# Editing a nanobody against a STAS/SEC14 domain protein

The surface this nanobody covers is a stretch of loop and strand, flanked by helices, on a STAS/SEC14 domain-containing protein from Gammaproteobacteria. All structures and outcomes here are model predictions, not experimental results.

Target: MTTTKDRRHGSYKIEVNNQTITVRFYGSWSKETSEKMCKAFMQEVTAISNKPWACIIDLTEWELGVPEAWAPIAETNRWCAKNNQVFEAVVCTMSIQKFILKALQQELPNTESEFFASESQAINWLAEKGFILS

Starting nanobody: QVQLQESGGGLVQAGGSLRLSCAASGITISNKMAAWYRQTPGKQRERIAIILRSGNTFYVDSVKGRFTISRDDAKNTMYLQMNSLIPEDTAVYYCNLFFKEDGDQHKFWGRGTQVTVSS

This is the structural model for those sequences.
Amino acid sequence: MTTTKDRRHGSYKIEVNNQTITVRFYGSWSKETSEKMCKAFMQEVTAISNKPWACIIDLTEWELGVPEAWAPIAETNRWCAKNNQVFEAVVCTMSIQKFILKALQQELPNTESEFFASESQAINWLAEKGFILS
Amino acid sequence: QVQLQESGGGLVQAGGSLRLSCAASGITISNKMAAWYRQTPGKQRERIAIILRSGNTFYVDSVKGRFTISRDDAKNTMYLQMNSLIPEDTAVYYCNLFFKEDGDQHKFWGRGTQVTVSS
Repeated sequence: MTTTKDRRHGSYKIEVNNQTITVRFYGSWSKETSEKMCKAFMQEVTAISNKPWACIIDLTEWELGVPEAWAPIAETNRWCAKNNQVFEAVVCTMSIQKFILKALQQELPNTESEFFASESQAINWLAEKGFILS
Repeated sequence: QVQLQESGGGLVQAGGSLRLSCAASGITISNKMAAWYRQTPGKQRERIAIILRSGNTFYVDSVKGRFTISRDDAKNTMYLQMNSLIPEDTAVYYCNLFFKEDGDQHKFWGRGTQVTVSS
């Protein structure tokens, strides 16, 4: 559940469906929001990480963040790379969002990543790879 | 430059076995992600087996216990051993390599080989 108490720090939502985890980014992120998201992400993904899994990252309402917000995500990606993440589908609308995500993807040598204009396109791509939502 | 070539497909009776090979040229397969996909007419291509860079292997439920993915780094060839074949395994089988280099992703596909399982 996202909170609206502190809109200046941004928010997120995380859901797991079969072997796919979806993370939605909202607003402008502080380091604290990034750290909270990464901790919540790790708690959710552990249950599916013993088999290949995929991630959808929805950036359509993300307004970027401070540079310090990126380091917790990079550290989390290093863990994901060692823990069976095979696909990452990024839904974004801004070239700067794509630039930031490409830099973070350097930590994912075992993960196939792709960018999409819509979540439906991301879902279709993952379905081709055997990752179907129910 | 980079080429993947499948072989070993053909016609086989139900209960039989086939071994598919995928020979790579222009690239080494060691320490890369490799997969076998199959496609039946009118359906999307599905990944049925994968070998991760770590060497760990995973299979979809429909082939688990019957199919084995492997690779021979010395021969630069990956394999799919298919046992206890059933008519539902009839498809075109494709091999696939994936790796990242200098921040870029590289994906390569073979041309496919037909497997037909008759009852």

Numbering is sequential along each chain and follows no antibody scheme. Every edit is made in the binder, and each mutant is compared with the incumbent, the best design so far.

## Around the target's N110

Judged against the starting design, R53L confers no real change in predicted binding. This CDR2 arginine lies against the target's N110 and hydrogen-bonds to it. Leucine keeps the packing and bonds through the backbone, so the charge seems dispensable. The starting design remains the incumbent.

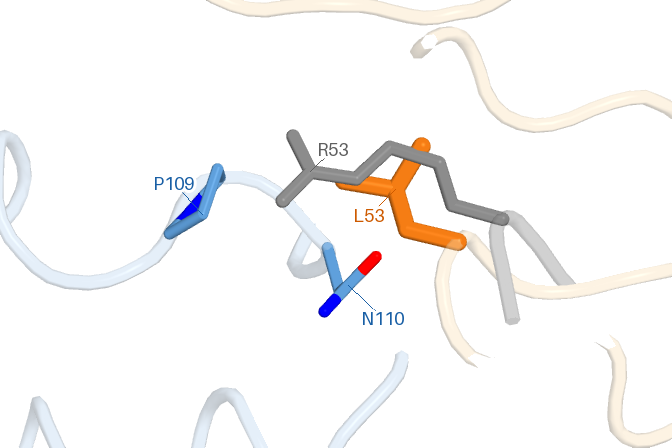
R53L beside target P109 and N110, with the old side chain gray, the new one orange and target residues blue. In every panel, a dashed line is a polar contact in that particular model; the description keeps to bonds found in a majority of the models.

Versus the incumbent, the M33R mutant is predicted to be much the stronger binder. In CDR1, methionine only grazes the target's V86 and N110. Arginine hydrogen-bonds to the backbone of both and forms a salt bridge with target E112, which probably explains the gain. M33R is carried forward.

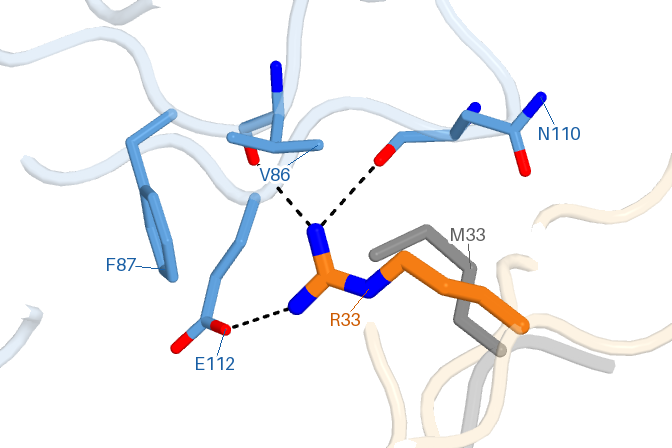
M33R with target V86, F87, N110 and E112.

With R33D, predicted affinity falls sharply, and the model cannot place the binder reliably. Aspartate is probably too short for arginine's backbone bonds, and it would bring a like charge toward the target's E112.

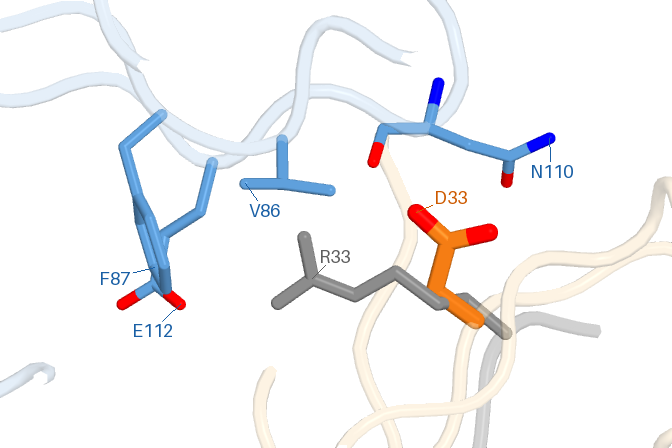
R33D with target V86, F87, N110 and E112.

## CDR3 and the flanking CDR2

For this binder, K100D greatly hinders modelled binding. The CDR3 lysine hydrogen-bonds to the backbone of target Q105, L108 and T111 and rests against L108 and P109. The mutant has no dependable pose, but a short carboxylate is a poor substitute for an amine offering hydrogens to backbone carbonyls.

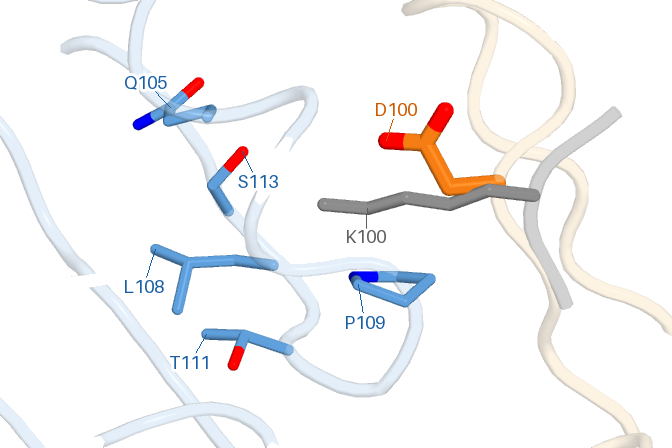
K100D with target Q105, L108, P109, T111 and S113.

Q105S is expected to weaken binding greatly. The binder's Q105, in CDR3, lies against target S113 and hydrogen-bonds to its backbone. Serine is also polar but may not reach that far, and no convincing complex emerges.

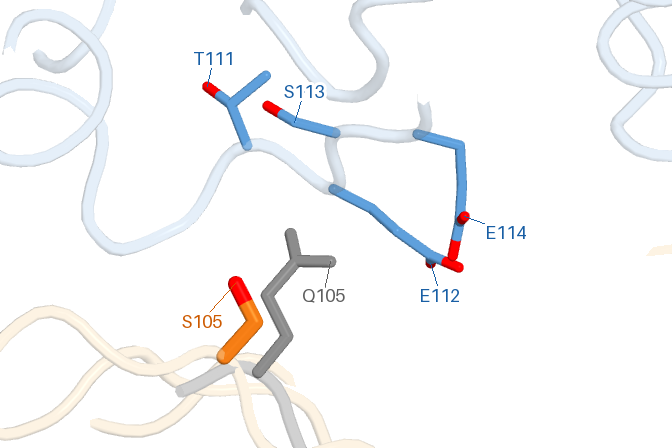
Binder Q105S with target T111, E112, S113 and E114.

The prediction is that F98N weakens binding severely. This CDR3 phenylalanine covers the target's N110, T111 and E112. With asparagine the binder's placement becomes uncertain, perhaps because a polar amide cannot replace that nonpolar packing.

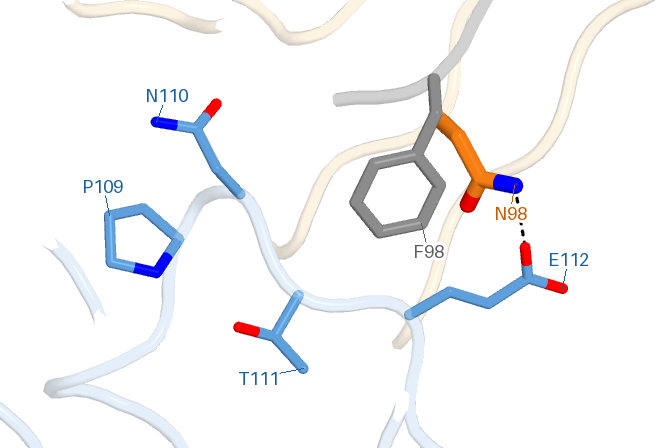
F98N with target P109, N110, T111 and E112.

Judged against the incumbent, F58V confers greatly diminished predicted binding. The CDR2 ring rests on target K51, P52 and N84. Valine keeps the nonpolar character but probably cannot span this patch, and the model finds no trustworthy arrangement.

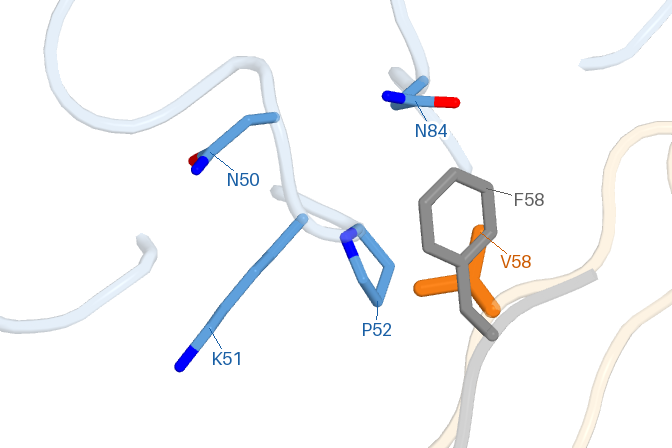
F58V with target N50, K51, P52 and N84.

The G103D mutant is predicted to be much the weaker binder. This CDR3 glycine merely brushes the target's Q106, and the mutant cannot be positioned with confidence. The contacts do not explain the loss, though the loop may need glycine's flexibility or small size.

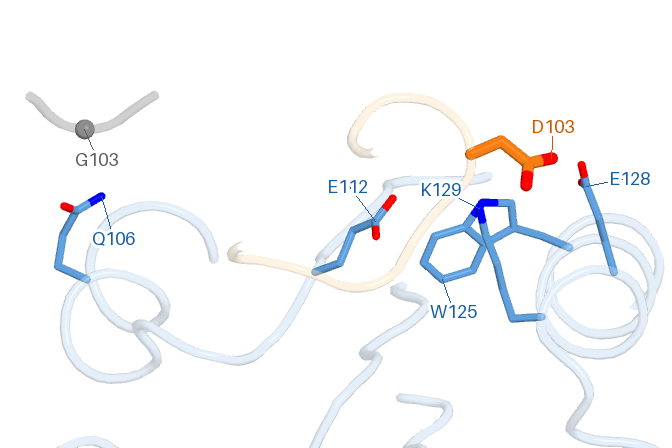
G103D laid onto the earlier design's pose, with target Q106, E112, W125, E128 and K129.

With F98H, predicted affinity goes down. Histidine still packs against target E112 but lets go of N110 and T111. Binder K100 gains a hydrogen bond to target S113 while leaving L108, and binder R33 now touches target F87. A ring alone seems insufficient when it is polar.

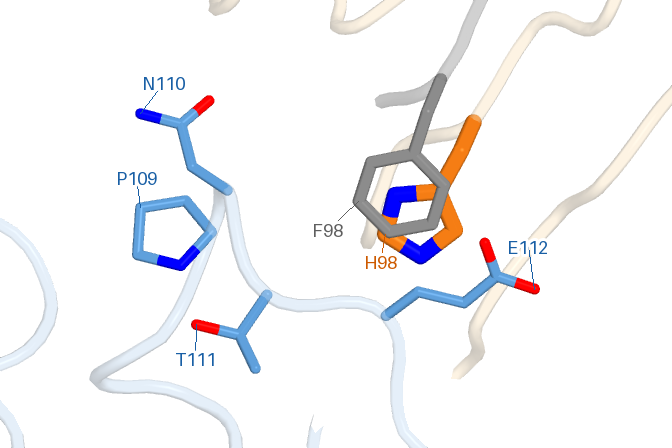
F98H with target P109, N110, T111 and E112.

For this binder, L52N hinders modelled binding. The CDR2 leucine sits against target N84, whereas asparagine sits against N110. Binder F58 and F98 lose contact with target K51 and N110 respectively, and new contacts, including a hydrogen bond from binder Y37 to target K129, apparently do not compensate.

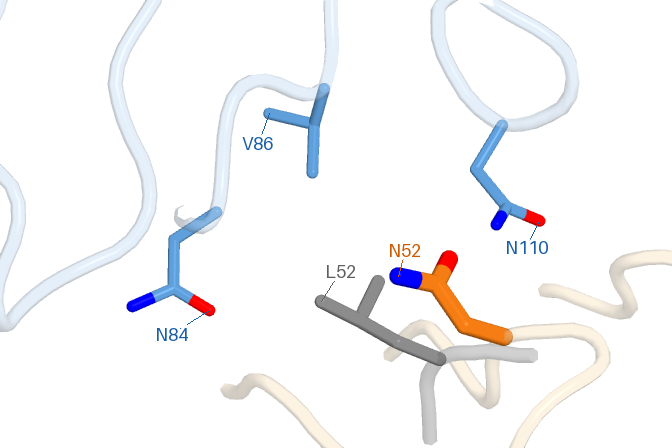
L52N with target N84, V86 and N110.

## The target's loop and strand, from Q105 to S113

Q105L is expected to weaken binding greatly, and it leaves the binder without a reliable pose. Leucine approaches glutamine in size, but its side chain cannot hydrogen-bond to the backbone of target S113. Together with the serine mutant, this suggests that both reach and polarity matter.

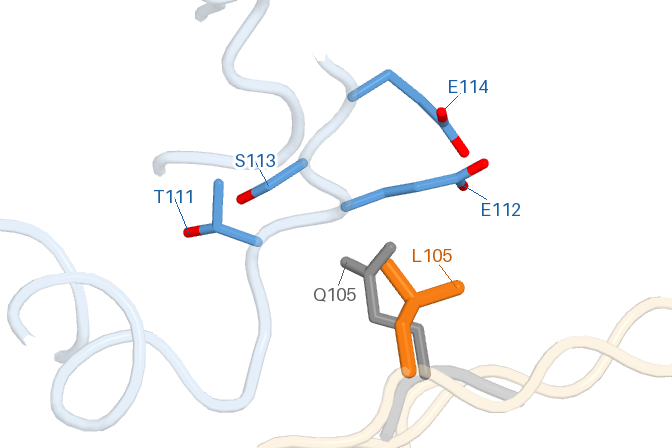
Binder Q105L with target T111, E112, S113 and E114.

The prediction is that R33N weakens binding severely. Asparagine keeps a hydrogen bond to the backbone of target N110 but loses the bond to V86 and the salt bridge with E112. Binder R53 and K100 also lose bonds, to target N110 and Q105 respectively. The site appears to need arginine's length and positive charge.

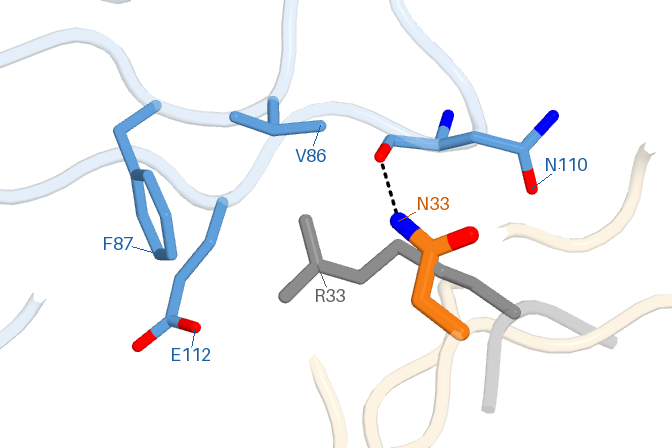
R33N with target V86, F87, N110 and E112.

Judged against the incumbent, R53N confers greatly improved predicted binding. Asparagine gives up arginine's contact with target P109 but keeps the packing and backbone hydrogen bond with N110, while binder N56 gains a bond to target N84. A compact polar residue may let CDR2 settle better, although these modest changes hardly explain so large a gain. R53N joins M33R in the incumbent.

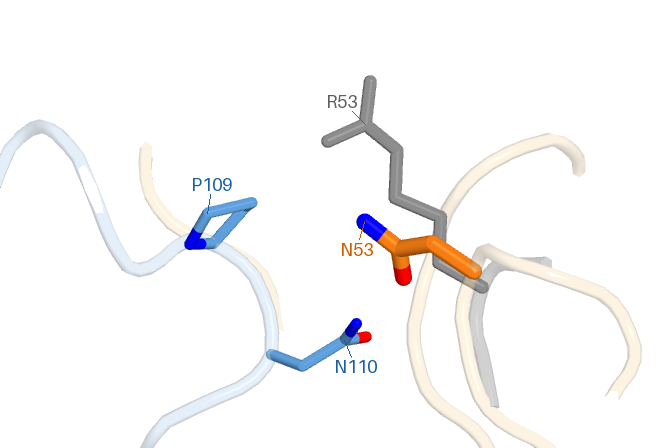
R53N with target P109 and N110.

Versus this new incumbent, the F98V mutant is predicted to be the stronger binder. Valine retains only the packing against target E112. Binder R33, I50 and K100 gain packing on target F87, V86 and Q106 respectively, while some contacts go, including the recent bond to N84. Histidine also packs only against E112, so valine's advantage may lie in being small and nonpolar, though the two are tested in different backgrounds. F98V is kept.

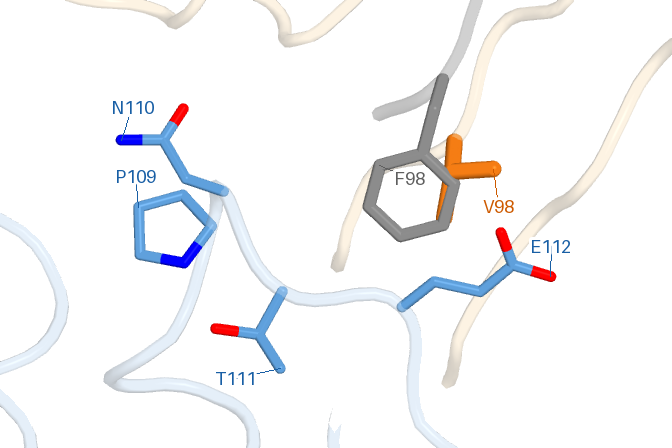
F98V with target P109, N110, T111 and E112.

With K100L, predicted affinity falls sharply. Leucine packs against target Q106 and P109 but loses lysine's hydrogen bonds to S113 and to the backbone of Q105, L108 and T111. New framework contacts with target E128 and K129 do not make up the difference. As with aspartate, the missing amine is the likely cause.

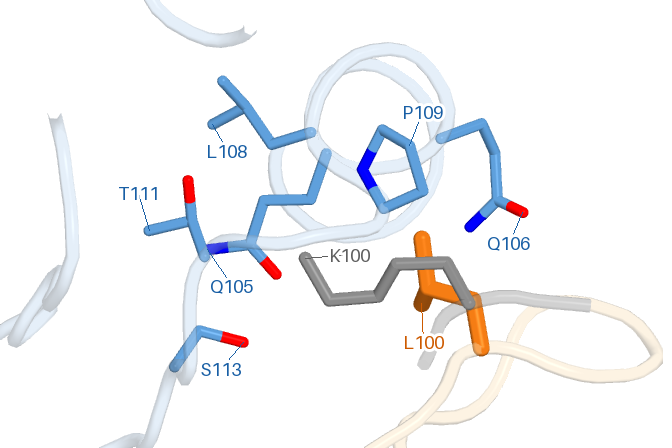
K100L with target Q105, Q106, L108, P109, T111 and S113.

## The whole interface

The best design carries M33R, R53N and F98V. It is predicted to bind far better than the starting nanobody, and its interface is modelled with confidence.

Final nanobody: QVQLQESGGGLVQAGGSLRLSCAASGITISNKRAAWYRQTPGKQRERIAIILNSGNTFYVDSVKGRFTISRDDAKNTMYLQMNSLIPEDTAVYYCNLVFKEDGDQHKFWGRGTQVTVSS

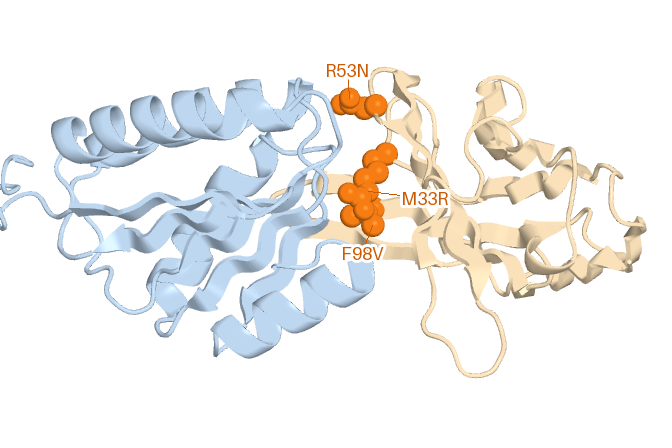
The final complex, with the target pale blue, the binder pale orange and side chains that differ from the start as orange spheres.

The predictions favor long side chains that can donate hydrogen bonds to this target's exposed backbone. Binder R33 reaches target V86 and N110 and pairs with E112, binder K100 engages the backbone of target Q105, L108 and T111, and binder Q105 reaches target S113.

Around these anchors, the models prefer a compact amide at binder position 53, against target N110, and a small nonpolar side chain at 98, against E112. They also favor retaining the binder's L52, its aromatic F58 over target P52 and N84, and its G103. They disfavor shortening the anchors or making them nonpolar, placing aspartate at 33, 100 or 103, and putting polar side chains at 52 or 98.